The surface that the binder covered on the S23 ribosomal protein was a short stretch of helix, loop and helix, where charged side chains lay beside a phenylalanine, a glycine and a proline. The binder was a nanobody, with the three binding loops CDR1, CDR2 and CDR3. Binding was never measured, and every structure and outcome described here came from computational prediction.

Target sequence: MAGSYKDLIVWQRAIQMTLAVYKLSAAFPKDETYGLTSQIRRASVSVASNIAEGYGRGSRGEYRQFLGIARGSNCEVQTQLFIARELGYGTPGLQKDADDLSDQVGKMLHALLDKLNRPSTN

Starting nanobody: QVQLVETGGGLVQPGGSLRLSCTASGYNFINYHMNWVRQAPGKGLEWLSGISGLGVKTYYVDSVKGRFTISRDNAKNTLYLQMNSLQPDDTAVYFCARSYNYTKNLSEFDYWGQGTQVTVSS

The two are predicted to dock like this:
């Protein structure tokens, strides 16, 4: 019997990434409160949320679809981390933590989607 | 593996100019800030200048503002330092170094080149 989506390593890592994004973006300029700060936090929350929703829908096709949406949101996080780095926002240590976690999430989503796209042996 | 290689050093008369190059390999060049640091004979390391991954932000120590210009050519994976109006106290070994984001804290530079000697003398 499969447990909950909370047992998924990719979900756990996406939660860790979201928390790293919140910690990093807490130091962004106040002018960004409704700009980059809001956007990156929303995108990071969306990654874990879509993983959980895909798992909860219960079909392979829907699981694949929502993992694809999660992967897209993770690319958005990575783009917004690049923008923050270019502008000199945050600190090097917190930036590296968020970048490393988003890279790990991206690799896990890629591997999982690749498995779901392979033909079944049944 | 990350490699940084400086070239373009040499002997120049006071008031002269030199252009230093730093060729980078083994990593995605645009993801990192690049920096120039120098060490005069018998002195400590002095951060001089930094540049963001796309070159949107440049930074200088006050003593070189107006005389030195940092730039990068991301198609060639190369960092530059144009040094004008050179004086004998600019004599030093010049290093390029990589950082994850803007910092003047030399302990946060994770990779360094071997250095190139600049000598300003009649």

Residues were numbered sequentially along each chain, not by an antibody scheme. Each trial made one or more swaps in the parent, the best nanobody up to that point.

The first trial put tryptophan in place of Asn101, a CDR3 residue that lay against the target's Arg85, Gly88 and Pro92 and hydrogen-bonded to its Tyr89 backbone. The variant was about level by the score, so the parent stayed. The indole rested on target Thr91 and Pro92, while the binder's His33 and Val56 lost their holds on Arg85 and Glu86. New packing may have roughly offset the lost bonds.

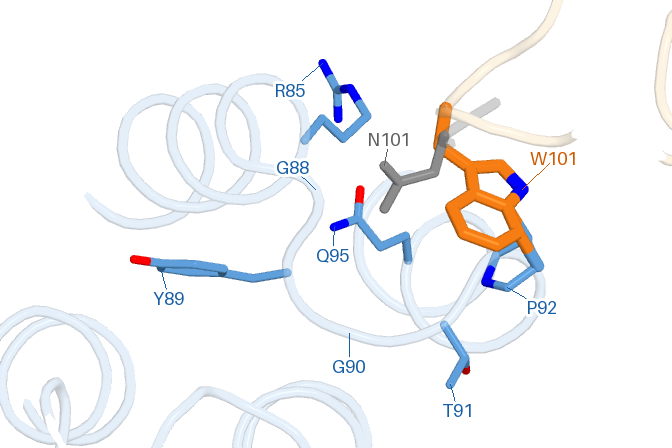
Tryptophan (orange) in place of Asn101 (gray), with target residues including Arg85, Thr91 and Pro92 in blue. Each close-up shows one of several predicted models, with close polar atoms joined by dashes; only those that persist from model to model count as bonds in the text.

The second trial combined tryptophan in place of Asn101 with aspartate in place of His33 and isoleucine in place of Thr103. His33 had bonded to the target's Arg85 backbone, and Thr103 had touched its Pro92. This design was inferior by the score. It could not be placed on the target with confidence, so no contacts explained the decline.

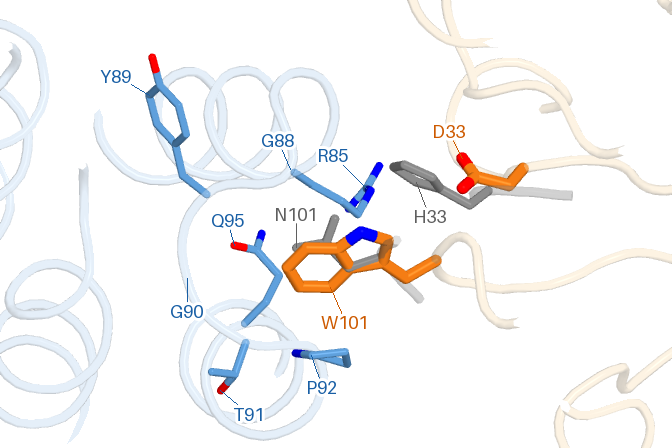
Tryptophan in place of Asn101 and aspartate in place of His33, with target Arg85, Tyr89 and Pro92.

Next came tryptophan in place of Tyr59, a CDR2 residue with no consistent target contact. The score rated it superior, and it became the parent. Trp59 lay on target Gly88 and the binder's Tyr100 reached Arg85, although Val56 lost its hold on Glu86. Glycine leaves the backbone exposed, and the larger ring probably reached a surface that tyrosine had missed.

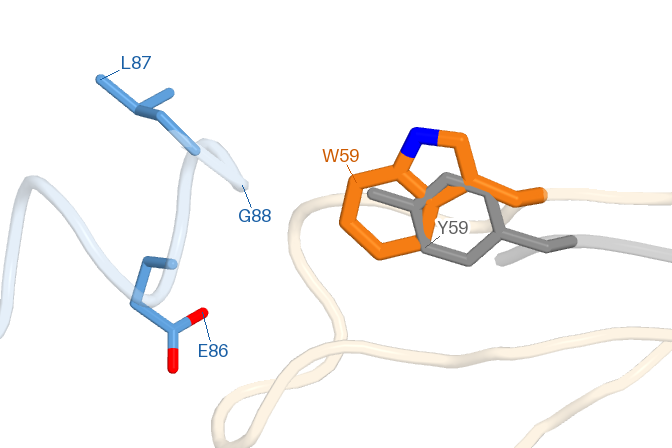
Tryptophan in place of Tyr59, with target Glu86, Leu87 and Gly88.

The fourth trial set histidine in place of Tyr100 and valine in place of Glu108. The tyrosine had touched the target's Arg85, Gln95, Lys96 and Asp99, hydrogen-bonding to the last, and the glutamate had met its Pro92. Superior by the score, the pair was carried forward. His100 lay against Pro92 and Lys96, Val108 stayed on Pro92, and the binder's Asn101 added contact with Gly88 and a bond to Gln95. An uncharged neighbor may have suited the nonpolar proline ring, but neither swap was tested alone.

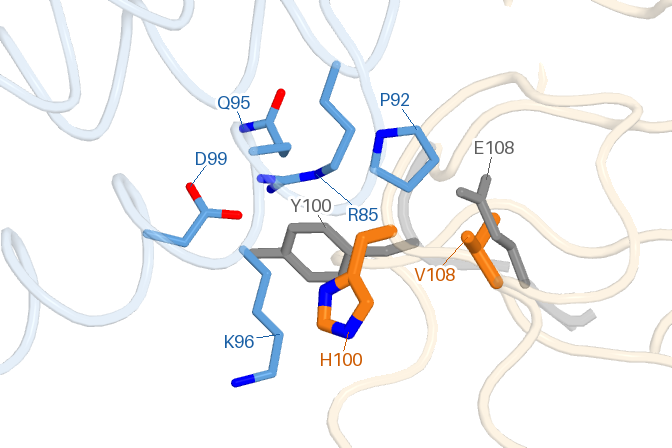
Histidine in place of Tyr100 and valine in place of Glu108, with target Pro92, Lys96 and Asp99.

Glutamate was then tried in place of Asn101, which touched target Arg85, Gly88 and Pro92 and bonded to Gln95 and the Tyr89 backbone. By the score, the result was inferior. Glu101 bonded instead to the backbone of target Gly93 and Lys96. The binder's His100 gained a bond to Asp99, but its Ile30 and Asn31 let go of Phe82 and Arg85. The rearrangement apparently cost more than it returned.

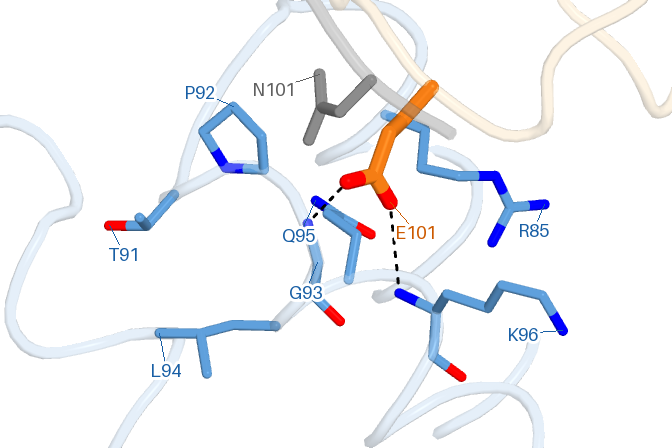
Glutamate in place of Asn101, with target Pro92, Gly93, Gln95 and Lys96.

The sixth trial put valine in place of Ser52 and glutamate in place of Gly53. Both old residues had hydrogen-bonded to target Glu86, the glycine through its backbone. The variant proved far inferior by the score, and no reliable binding arrangement emerged. Removing a hydroxyl and bringing a second carboxylate near Glu86 were both plausible causes.

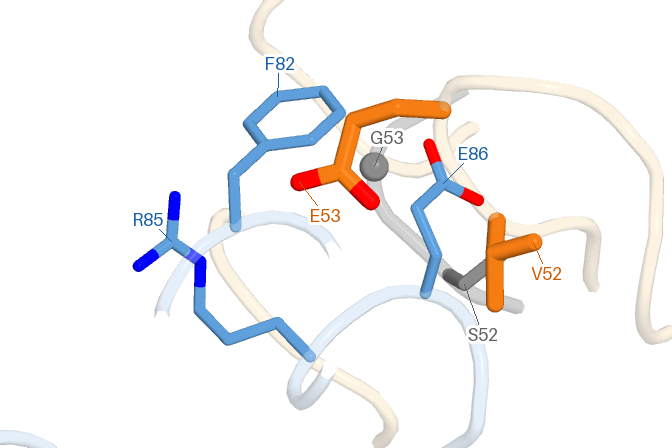
Valine in place of Ser52 and glutamate in place of Gly53, with target Phe82, Arg85 and Glu86.

Three swaps followed together: lysine in place of Asn31, serine in place of Asn101 and tyrosine in place of Val108. On the target, Asn31 had made a backbone bond to Arg85, Asn101 had bonded to Tyr89 and Gln95, and Val108 had touched Pro92. This combination was superior by the score and became the parent. Lys31 formed a salt bridge with target Asp99, Ser101 lay against Arg85 and Gln95, and Tyr108 covered Pro92. The binder's His100 traded Pro92 for Arg85, Gln95 and a bond to Asp99, while Ile30 left Phe82. Fuller pairing of Asp99 may have helped, though no single swap could be credited.

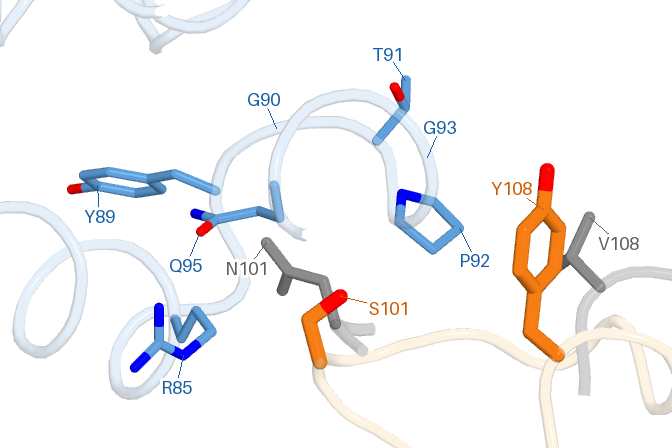
Serine in place of Asn101 and tyrosine in place of Val108, with target Arg85, Pro92 and Gln95.

The eighth trial used serine in place of Gly53, whose backbone bonded to target Glu86, and asparagine in place of Ser101, which touched target Arg85 and Gln95. The score judged it far inferior. Yet Ser53 kept the bond and reached Phe82, and Asn101 added Pro92, so the contacts did not explain the fall. Since earlier parents had carried asparagine, crowding at position 53 was one possibility.

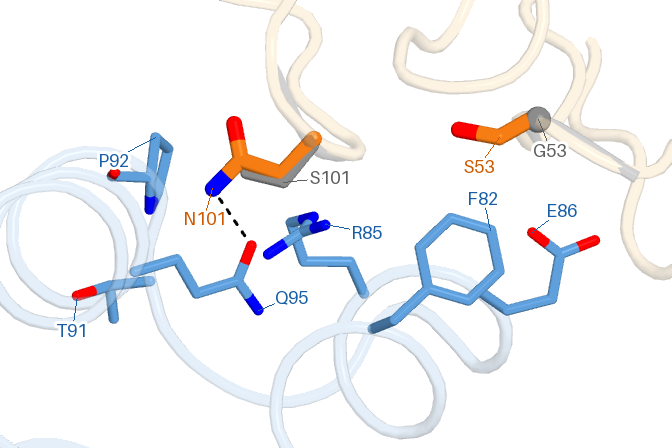
Serine in place of Gly53 and asparagine in place of Ser101, with target Phe82, Glu86 and Gln95.

Isoleucine in place of Thr103, a residue resting on target Pro92, was then tested alone. It was far inferior by the score. Isoleucine touched the same proline, leaving the cause unclear; threonine's smaller size or its hydroxyl may have supported the shape of CDR3.

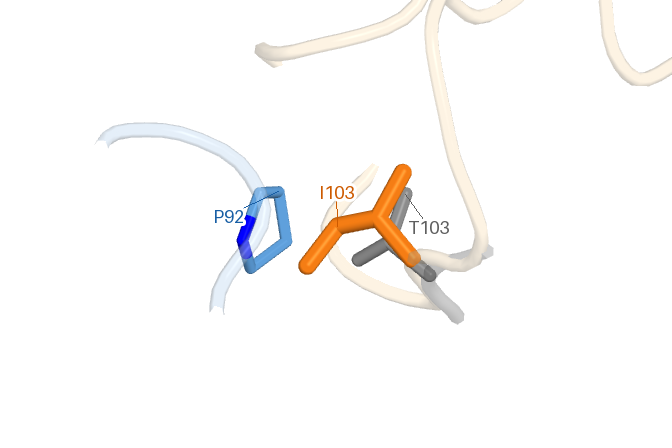
Isoleucine in place of Thr103, with target Pro92.

The tenth trial introduced asparagine in place of Leu54 and tryptophan in place of Ser101. The leucine had covered target Phe82 and Glu86, with a backbone bond to the latter, and the serine had met Arg85 and Gln95. The design came out far inferior by the score, and its position on the target was uncertain. Lost hydrophobic contact with Phe82 was a reasonable suspect, although tryptophan, tolerated in the starting design, might have fitted this parent less well.

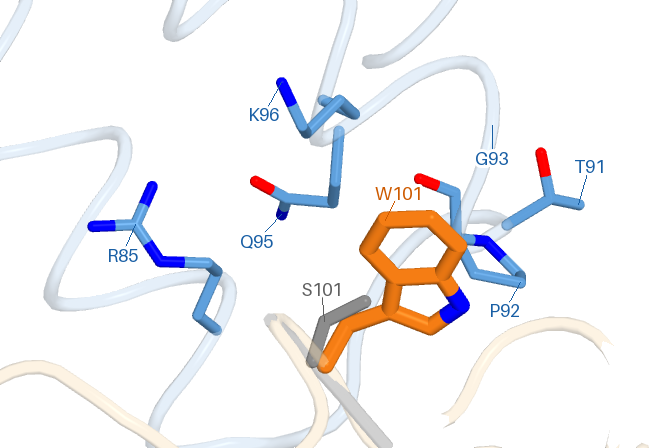
Tryptophan in place of Ser101, overlaid on the parent's pose, with target Arg85, Pro92 and Gln95.

The next trial put tryptophan in place of Lys31, the salt-bridge partner of target Asp99, and proline in place of Tyr102, which only grazed target Gly88 and Pro92. By the score it was far inferior. Pro102 settled on Gly88, but Trp31 merely brushed Phe82 and the salt bridge was gone. Either the lost charge pair or proline's constraint on the loop could have been responsible.

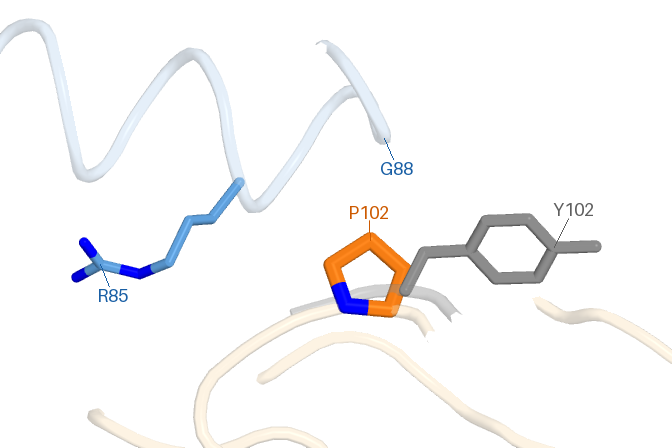
Proline in place of Tyr102, with target Arg85 and Gly88.

The twelfth trial set glycine in place of Ser52, which bonded to target Glu86, and alanine in place of Thr103, which lay on target Pro92. The outcome was far inferior by the score. Each smaller residue scarcely reached its former partner, suggesting that at least one of those side-chain contacts mattered.

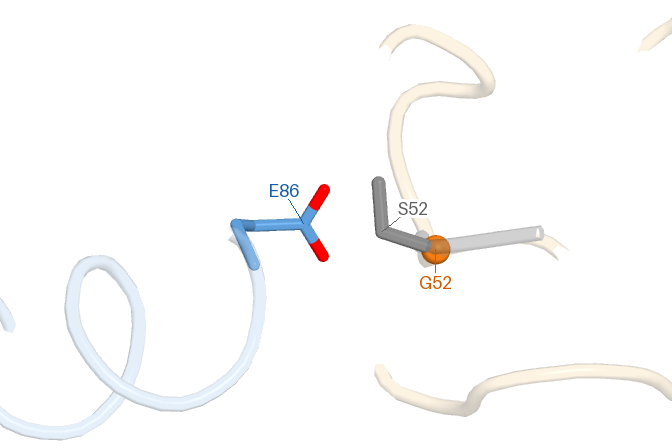
Glycine in place of Ser52, with target Glu86.

Tyrosine in place of Lys31 was then paired with arginine in place of Val56. The lysine had bridged to target Asp99, whereas the valine had only skimmed target Glu86. This variant ranked far inferior by the score. Tyr31 touched Phe82 and hydrogen-bonded to Arg85 and Asp99, Arg56 hardly met Glu86, and the binder's Trp59 came off Gly88. Neutral hydrogen bonds perhaps could not repay the lost salt bridge and packing.

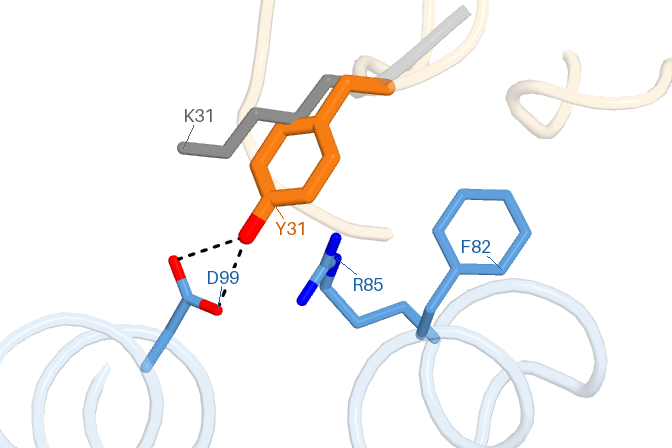
Tyrosine in place of Lys31, with target Phe82, Arg85 and Asp99.

The fourteenth trial tested leucine in place of Trp59, the ring lying on target Gly88. Leucine was inferior by the score. It found no lasting target contact, although the binder's His33 gained packing against Arg85. Like the earlier tyrosine, leucine probably lacked the reach of the indole.

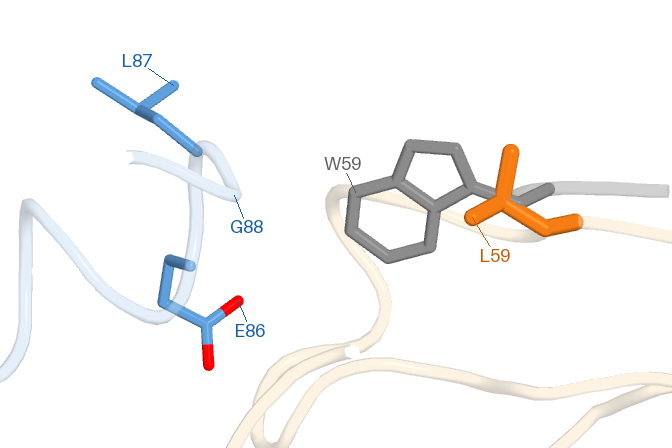
Leucine in place of Trp59, with target Glu86, Leu87 and Gly88.

Arginine in place of His100 came next, with glycine in place of Ser101. Both old residues had touched target Arg85 and Gln95, and the histidine had also met Lys96 and bonded to Asp99. The score marked the pair far inferior. Arg100 kept Lys96 and formed a salt bridge with Asp99, while Gly101 only grazed Pro92. The new charge pair apparently did not make up for leaving Arg85 and Gln95.

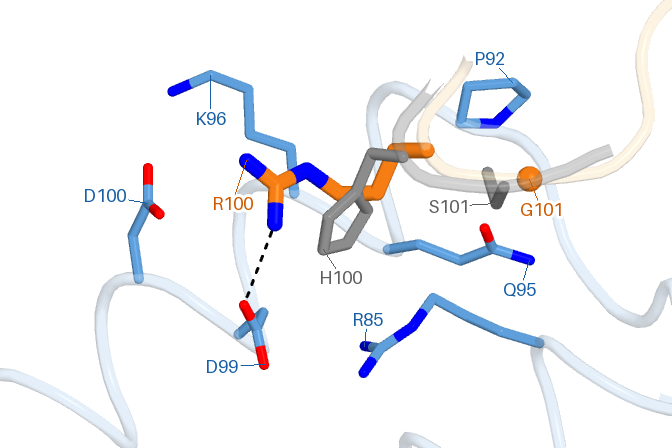
Arginine in place of His100 and glycine in place of Ser101, with target Arg85, Gln95, Lys96 and Asp99.

The sixteenth trial put threonine in place of Ser52, the partner of target Glu86, and alanine in place of His100, which spanned target Arg85, Gln95, Lys96 and Asp99. The result was far inferior by the score and gave no dependable model of the complex. Loss of the imidazole, crowding by threonine's methyl group, or both may have been to blame.

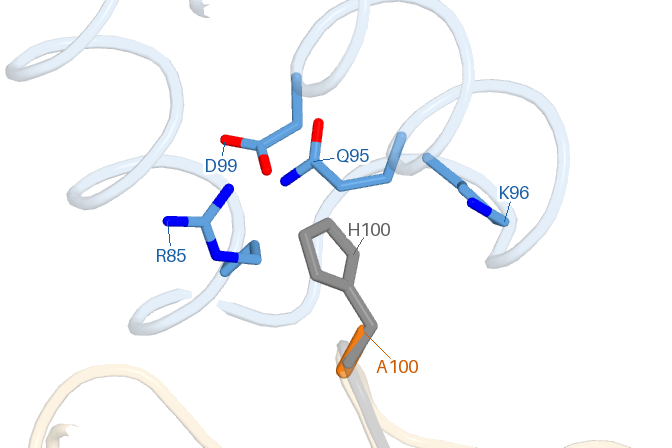
Alanine in place of His100, with target Arg85, Gln95, Lys96 and Asp99.

The best design overall was that of the seventh trial, which differed from the start by carrying Lys31, Trp59, His100, Ser101 and Tyr108. It was far superior to the starting nanobody by the score, and its interface was predicted with moderate confidence.

Final nanobody: QVQLVETGGGLVQPGGSLRLSCTASGYNFIKYHMNWVRQAPGKGLEWLSGISGLGVKTWYVDSVKGRFTISRDNAKNTLYLQMNSLQPDDTAVYFCARSHSYTKNLSYFDYWGQGTQVTVSS

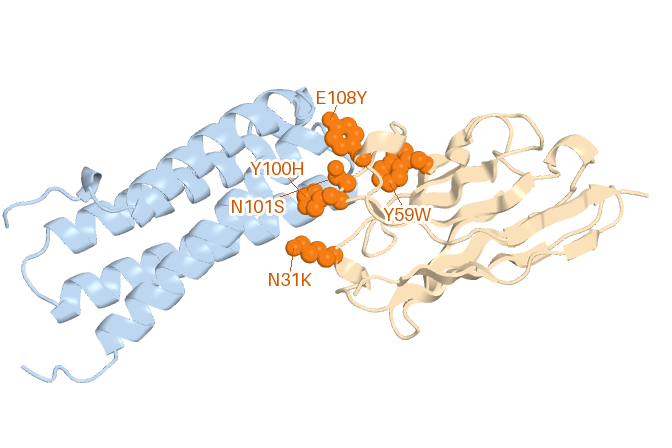
The final complex, with the target pale blue, the binder pale orange and the side chains that differ from the start as orange spheres.

The predictions favored a binder that engaged two of the target's acids and covered the surface between them. Target Asp99 was best served by a positive lysine at binder position 31 and a histidine at 100, with a small serine at 101 against Arg85 and Gln95. Target Glu86 took hydrogen bonds from the binder's Ser52, Gly53 and Leu54, whose nonpolar side chain also covered Phe82. Target Gly88 suited a broad tryptophan ring at 59, and Pro92 suited threonine at 103 and an uncharged residue at 108. Single swaps supported the choices at 59 and 103, while the other preferences rested on combined changes. The predictions disfavored an acid at 101, isoleucine at 103, a smaller side chain at 59, and combinations that altered positions 52 to 54 or gave up Lys31 or His100, even when new contacts appeared.